Biochemist: The target is a bacterial transglycosylase SLT domain-containing protein, with this sequence: MKKVFFAAFFLSASMLPGVSSAFCFDQAGLYYNIPADLLRSIARVESNHNPAAVNRNKNGTMDYGLMQVNSRWARELGERWAYIHDPCYNVTVGAWILSRCFSRYGYAWEAVGCYNTGRADGARTRSYVKKVIDAMNSKDGSGRDGRP

The starting binder is this nanobody: QVQLQESGGGLVQAGGSLRLSCAASGGTGFIIIMGWFRQAPGKEREFVAASIGGSGSTYYADSVRGRFTISRDNAKNTVYLEMNSLKPEDTAVYYCAAARFPDPNELPRNDYYFWGQGTQVTVSS

This is the structural model for those sequences.
Amino acid sequence: MKKVFFAAFFLSASMLPGVSSAFCFDQAGLYYNIPADLLRSIARVESNHNPAAVNRNKNGTMDYGLMQVNSRWARELGERWAYIHDPCYNVTVGAWILSRCFSRYGYAWEAVGCYNTGRADGARTRSYVKKVIDAMNSKDGSGRDGRP
Amino acid sequence: QVQLQESGGGLVQAGGSLRLSCAASGGTGFIIIMGWFRQAPGKEREFVAASIGGSGSTYYADSVRGRFTISRDNAKNTVYLEMNSLKPEDTAVYYCAAARFPDPNELPRNDYYFWGQGTQVTVSS
Repeated sequence: MKKVFFAAFFLSASMLPGVSSAFCFDQAGLYYNIPADLLRSIARVESNHNPAAVNRNKNGTMDYGLMQVNSRWARELGERWAYIHDPCYNVTVGAWILSRCFSRYGYAWEAVGCYNTGRADGARTRSYVKKVIDAMNSKDGSGRDGRP
Repeated sequence: QVQLQESGGGLVQAGGSLRLSCAASGGTGFIIIMGWFRQAPGKEREFVAASIGGSGSTYYADSVRGRFTISRDNAKNTVYLEMNSLKPEDTAVYYCAAARFPDPNELPRNDYYFWGQGTQVTVSS
């Protein structure tokens, strides 16, 4: 292992990928008034914190990056779609999408489900919410009070 | 409202170097992208380089990759463009651009770029 890589990795290793400021969970969370740990948990469910994740959907659209941002947003983002692979930009777009779900359905777990399904109801939405709750609970093992 | 102030343009001989600066002030919101575009006479404005906030990632047009370096000082809200190995083809007005991400109820297209007044770069042979 080269000295330069070890030194750079050591400086970066003081910040876990899930809490790295380079991924902008804290910045995006602060701006959109979303708990940063919620954003981290969604990124874990969506990509297991892999900024290079790419998945194809049955309808031909693609999902990109940490938050698995759908290519349907390409028209709305315009030229800025070129940055969708950037970890910080990807998280920021994901947070914005989630904030729209909260604006539409209120600050509730159903709105978190809307991030994945576009809806606040239904079995797929509830299944997604369970995955996010489980990801949040993996550290402390406690239940939730019914709010994100 | 975000205001952008460019500086550093001028006349330089081919092969020379210039450093552009752009300071952002005012406004609210998360300025996630700062960067540079340019427009030569009779041509459309084209992308040159961009810096993403938080991550520090940089992006370049193919025509300038390896010759230009963008950097960002977040404490000063300032972006720089170091231009080396300049060619006559780099002659243009250079515009600083900044993008903030919209509020939840806004569409992304409505607020994306704030523009500076531009600074002339002229590269002579």

Where do they meet?

Structural biologist: On a mostly helical surface. Numbering each chain sequentially, the binder's CDR3 covers target Y31, Y32, L77 and W96, its CDR1 touches Y89, and its CDR2 meets Y83 and the loop residue D86. All structures and binding effects here are computed, not measured.

Biochemist: The first variant combines I52M and P108A. Binder I52 packs against target Y83 and D86, and P108 against E76, L77 and W96. What happens?

Structural biologist: It is predicted to bind worse, and no reliable pose emerges. Methionine is more flexible than isoleucine, and alanine lacks proline's ring, so either could loosen the fit.

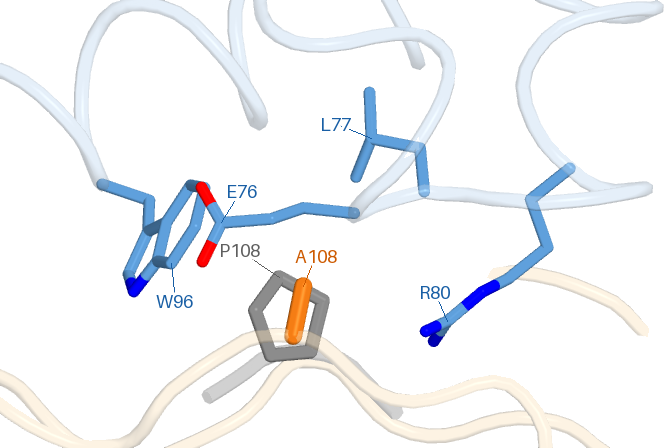
P108A near target E76, L77, R80 and W96, with the old side chain gray, the new one orange and target residues blue. Throughout, dashed lines are the polar contacts of just the one model drawn; the text counts only contacts that most of the models share.

Biochemist: What about Y59A? This CDR2 tyrosine rests on target Y83 and hydrogen-bonds to D86.

Structural biologist: Predicted affinity is much lower, and the model cannot place the binder with confidence. Alanine has neither ring nor hydroxyl, so both interactions are presumably lost.

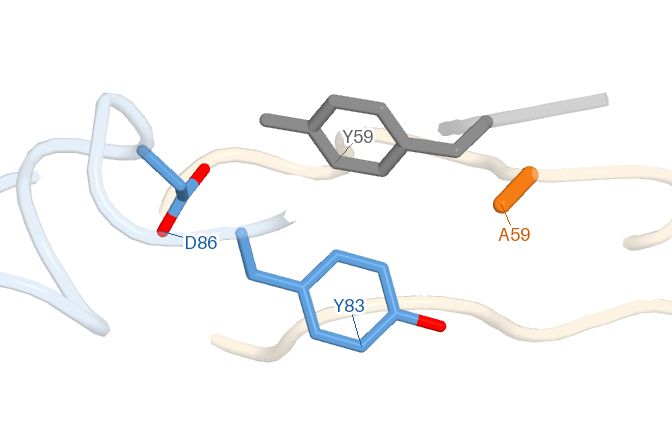
Y59A beside target Y83 and D86.

Biochemist: And I52F, putting a ring where the isoleucine meets target Y83 and D86?

Structural biologist: That is predicted to be very damaging, with no dependable pose. Phenylalanine is still hydrophobic, so its bulk or shape is the likely problem.

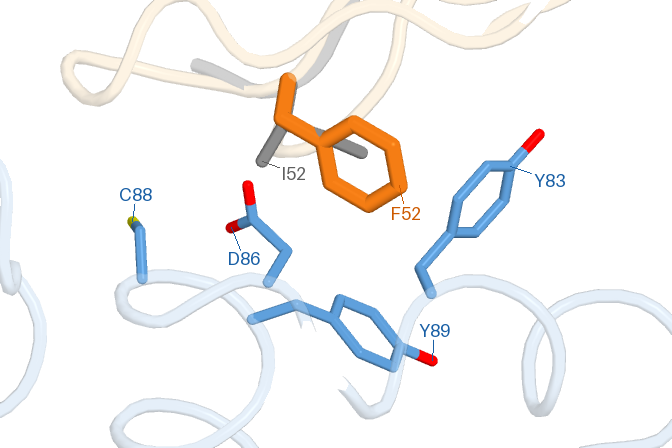
I52F laid onto the baseline pose, with target Y83, D86, C88 and Y89.

Biochemist: In CDR3, Y113 lies against target R80. How does Y113L fare?

Structural biologist: It is predicted to be tolerated, with no real gain, so the baseline stays. Leucine touches target E79 instead, and binder Y59 picks up H85. The binder loses D103's hydrogen bond to Y31 and P104's contact with S99. The ring seems dispensable.

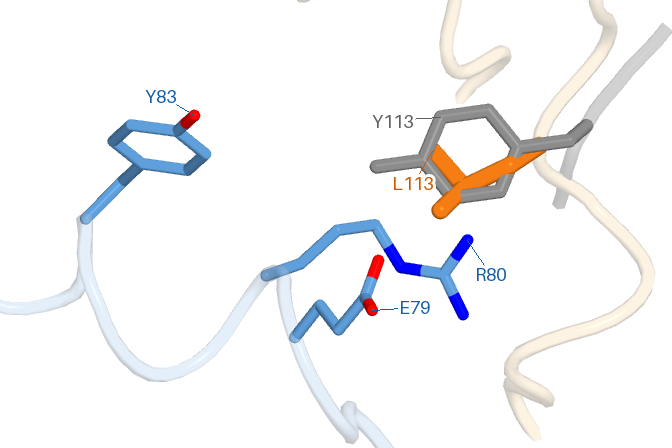
Y113L with target E79, R80 and Y83.

Biochemist: What does I52S do to that isoleucine's packing on target Y83 and D86?

Structural biologist: The mutation is computed to be strongly unfavorable, and the pose is uncertain. Serine is small and polar. Taken with phenylalanine, it suggests that this spot needs a hydrophobic side chain of about isoleucine's size and shape.

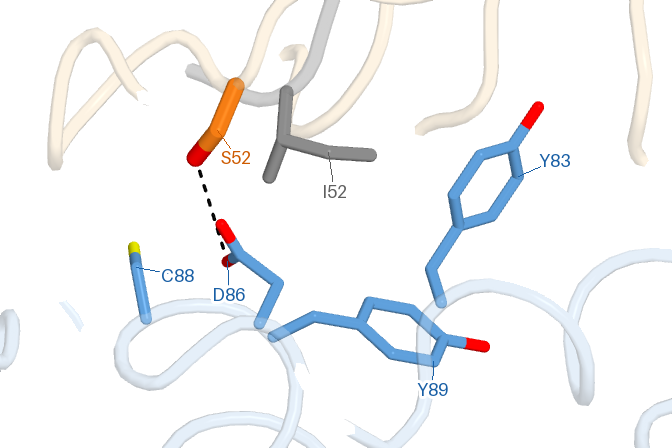
I52S among target Y83, D86, C88 and Y89.

Biochemist: R109E reverses a charge in CDR3, where the arginine only grazes target E76 and R80. Does that matter?

Structural biologist: Predicted affinity is lower, with no trustworthy pose. Such faint contacts explain little, though target E76 might repel the glutamate.

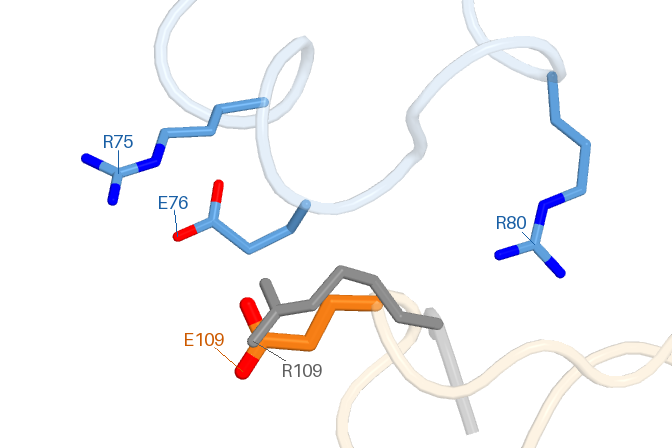
R109E near target R75, E76 and R80.

Biochemist: Now F101M with P102I. Binder F101 contacts target Y32, L77, Y89, T92, V93 and W96, and its backbone hydrogen-bonds to Y31. P102 packs on W96, with a backbone hydrogen bond to Y32.

Structural biologist: The pair is predicted to be advantageous and becomes the baseline. M101 touches just target Y31, Y32 and T92, while I102 keeps both of proline's interactions. Binder D111 gains a backbone hydrogen bond to R80, but D103 loses its bond to Y31, and P104 lets go of target S99 and R100. The loop may settle more comfortably despite fewer contacts. Neither mutation can be credited alone.

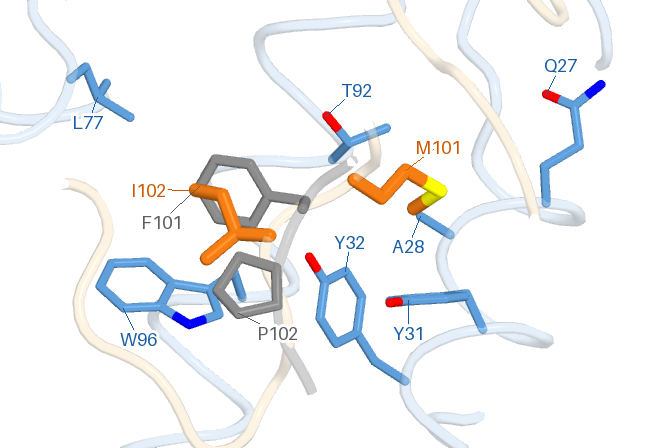
F101M and P102I with target Q27, A28, Y31, Y32, L77, T92 and W96.

Biochemist: Binder D103 now just brushes target Y31 and W96. What comes of D103Y?

Structural biologist: The variant is predicted to bind far worse, and its placement is unreliable. A large ring may crowd the interface or disturb the loop's shape.

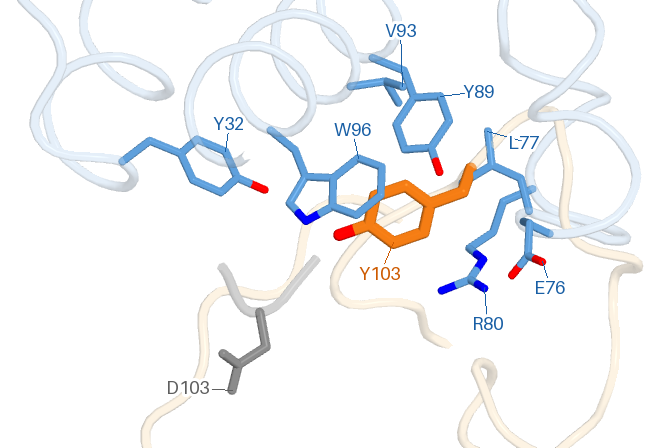
D103Y laid onto the baseline pose, with target Y32, E76, L77, R80, Y89, V93 and W96.

Biochemist: And D111G, at the residue whose backbone hydrogen-bonds to target R80?

Structural biologist: It is computed to be unfavorable. The bond survives, so contacts don't account for this. Glycine may make the loop too mobile, or the negative charge near R80 may be missed.

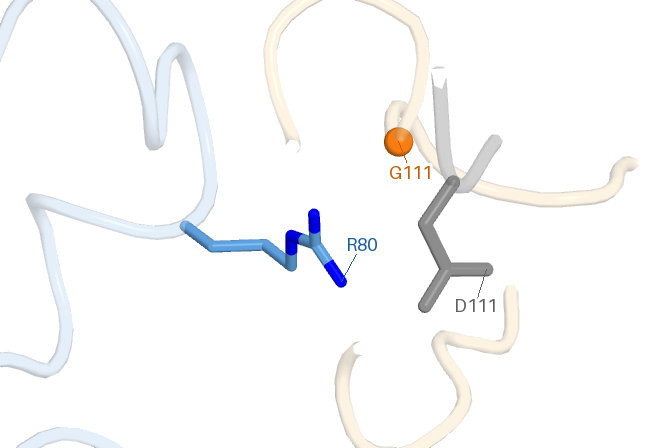
D111G beside target R80.

Biochemist: How about D103F, at the aspartate that skims target Y31 and W96?

Structural biologist: Predicted affinity is far lower, without a credible pose. Both aromatics fare badly, so tyrosine's hydroxyl is probably not the cause. Ring bulk or loss of the aspartate would explain both.

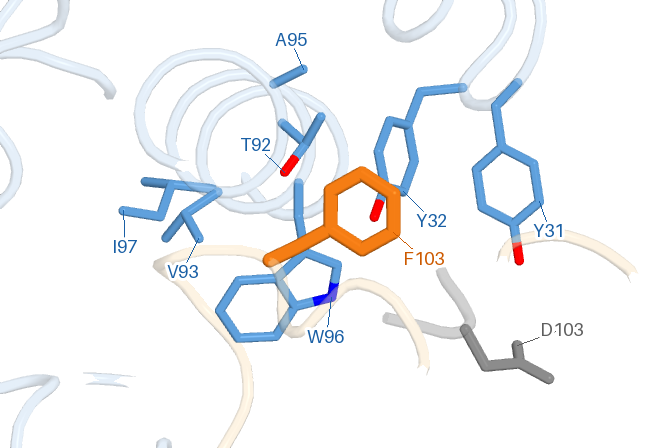
D103F laid onto the baseline pose, with target Y31, Y32, T92, V93, A95, W96 and I97.

Biochemist: A99L enlarges a CDR3 residue that touches target R80. What is the result?

Structural biologist: Predicted affinity is higher, and this variant takes over as the baseline. Leucine keeps R80 and reaches Y83 too, probably filling space that alanine leaves empty. Binder I102 also gains contact with R80, while Y113 loses it.

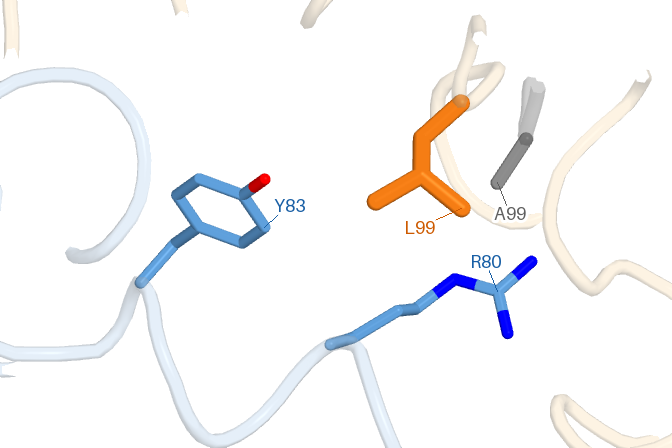
A99L with target R80 and Y83.

Biochemist: In CDR1, I33 sits against target Y83 and Y89. What about I33W?

Structural biologist: It is predicted to be severely damaging, and no clear pose is found. The broad, rigid indole probably cannot fit against those tyrosines as isoleucine does.

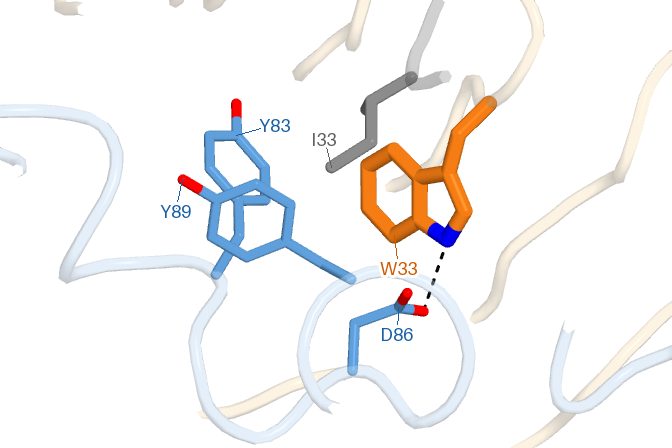
I33W near target Y83, D86 and Y89.

Biochemist: Binder Y113 now packs on target E79 and hydrogen-bonds to Y83. And with Y113W?

Structural biologist: Predicted affinity is about the same, and the baseline stands. Tryptophan swaps the roles, hydrogen-bonding to E79 and packing on Y83, which looks like an even trade.

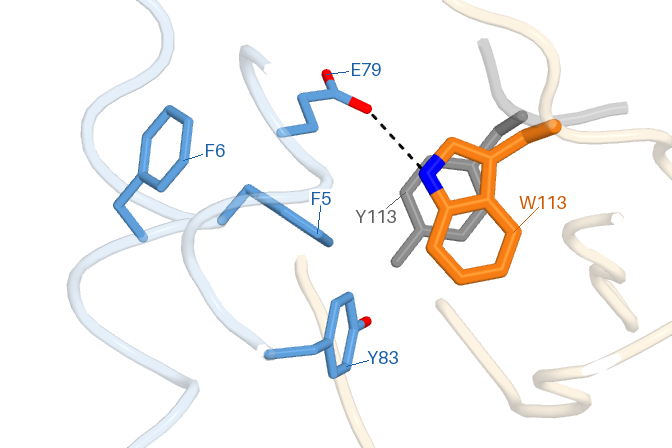
Y113W with target F5, F6, E79 and Y83.

Biochemist: What if that tyrosine, with its contacts to target E79 and Y83, becomes aspartate in Y113D?

Structural biologist: The variant is predicted to bind better and is carried forward as the baseline. D113 forms a salt bridge with target R80. Binder R100 also gains a hydrogen bond to Y31, and Y112 packs against E79. Since leucine and tryptophan change little, charge pairing probably offers more here than bulk.

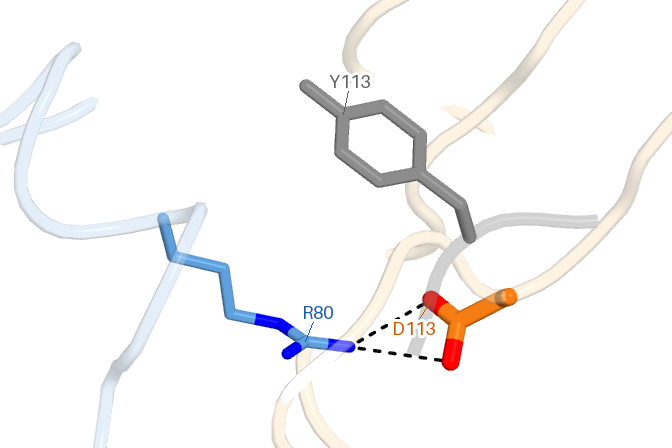
Y113D and target R80, with the previous binder laid onto the new pose.

Biochemist: Binder R109 now hydrogen-bonds to target R80 through its backbone. How does R109Q do?

Structural biologist: It is computed to be neutral, and the baseline keeps arginine. Glutamine retains the backbone bond. The positive charge seems optional, so glutamate's earlier cost may come from adding a negative one, although that was on a different baseline.

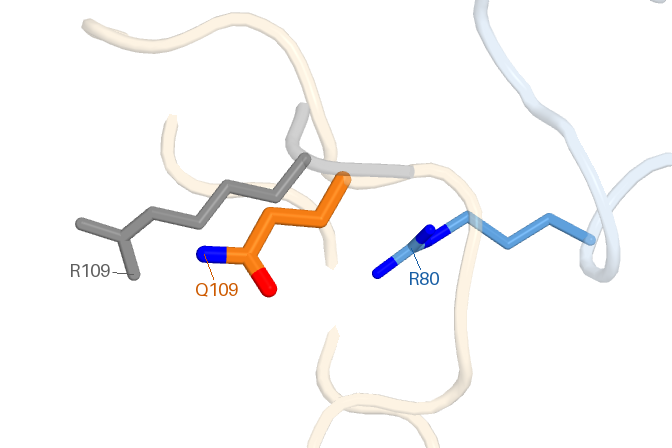
R109Q beside target R80.

Biochemist: And R100K, at the binder arginine that hydrogen-bonds to target Y31?

Structural biologist: The swap is predicted to be tolerated, but it is not adopted. Lysine loses the bond and only grazes target R80, so that bond probably contributes little.

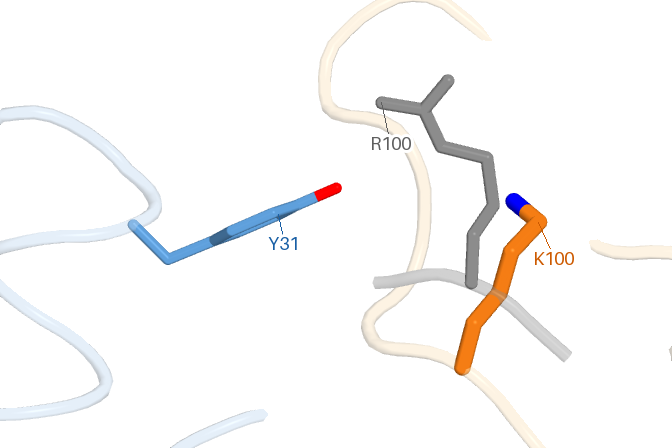
R100K near target Y31.

Biochemist: Take D111P with Y112S. Binder D111 is now in faint contact with target E79 and R80, while Y112 packs on E79 and Y83 and hydrogen-bonds to Y83.

Structural biologist: Together they are computed to be highly unfavorable. Neither new residue holds a stable contact. Binder P108 stops packing on target R80 and R109 loses its backbone bond to it, though M101 gains Q27. Proline may distort the loop, and serine gives up the ring, but their effects cannot be separated.

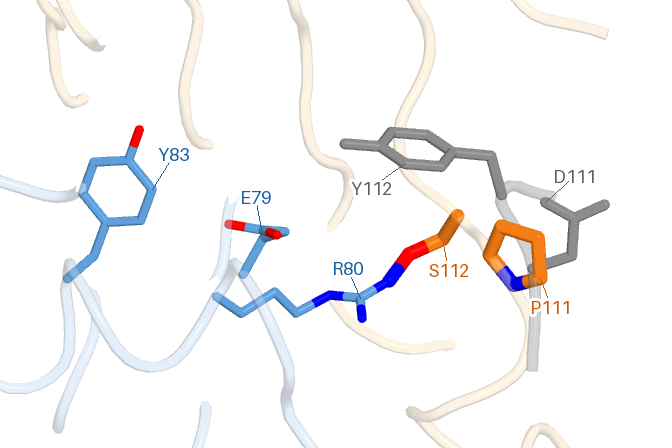
D111P and Y112S with target E79, R80 and Y83.

Biochemist: What does I33H do, where the isoleucine meets target Y83 and Y89?

Structural biologist: It is predicted to bind much worse, with no convincing pose. Histidine is far smaller than tryptophan, so size alone seems an unlikely explanation. A branched aliphatic chain may suit these tyrosines better than a flat ring with polar nitrogen.

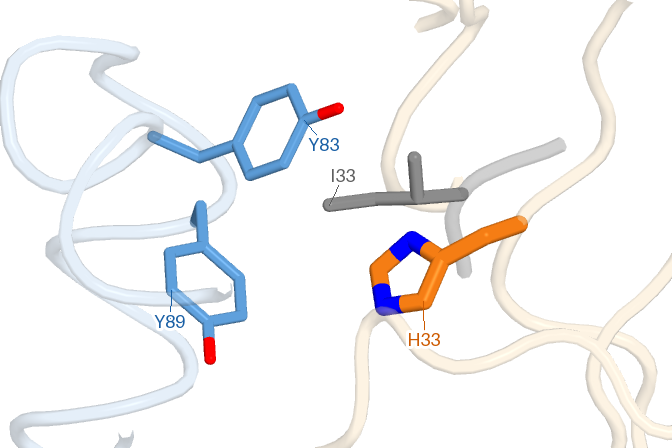
I33H beside target Y83 and Y89.

Biochemist: Which design comes out best overall?

Structural biologist: The one carrying A99L, F101M, P102I and Y113D. Its predicted affinity is much higher than the starting design's, and its interface is modelled with confidence. Its sequence is: QVQLQESGGGLVQAGGSLRLSCAASGGTGFIIIMGWFRQAPGKEREFVAASIGGSGSTYYADSVRGRFTISRDNAKNTVYLEMNSLKPEDTAVYYCAALRMIDPNELPRNDYDFWGQGTQVTVSS

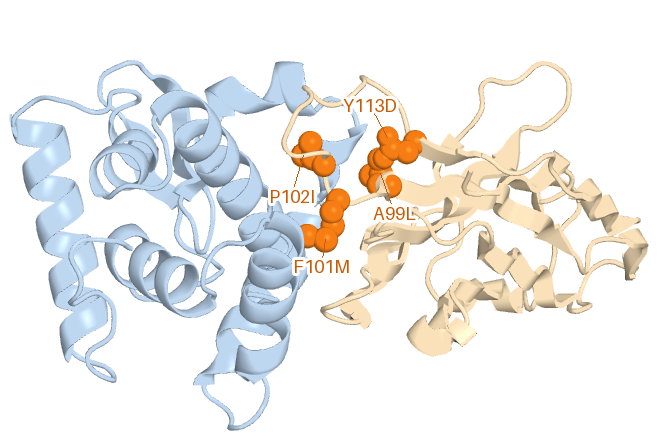
The whole final complex, with the target pale blue, the binder pale orange and side chains that differ from the start as orange spheres.

Biochemist: So what does this target want from a binder?

Structural biologist: The predictions favor close packing around target Y83 and Y89, with isoleucine at binder positions 33 and 52 and leucine at 99. Tyrosine at binder 59 supplies both a ring for Y83 and a hydrogen bond to D86. Binder Y112 also engages Y83, though it is never changed alone.

Across target Y31, Y32 and W96, they favor the hydrophobic pair M101 and I102, with P108 also resting on W96. At target R80, they favor an acidic partner at binder 113, alongside the backbone hydrogen bond from 109. The binder has some latitude for lysine at 100 or glutamine at 109.

They argue against rings at binder 33, 52 and 103, serine at 52, alanine at 59, glutamate at 109 and glycine at 111. The pairs I52M with P108A and D111P with Y112S are also disfavored. Even lightly touching positions deserve care, as binder 103 and 109 show in these predictions.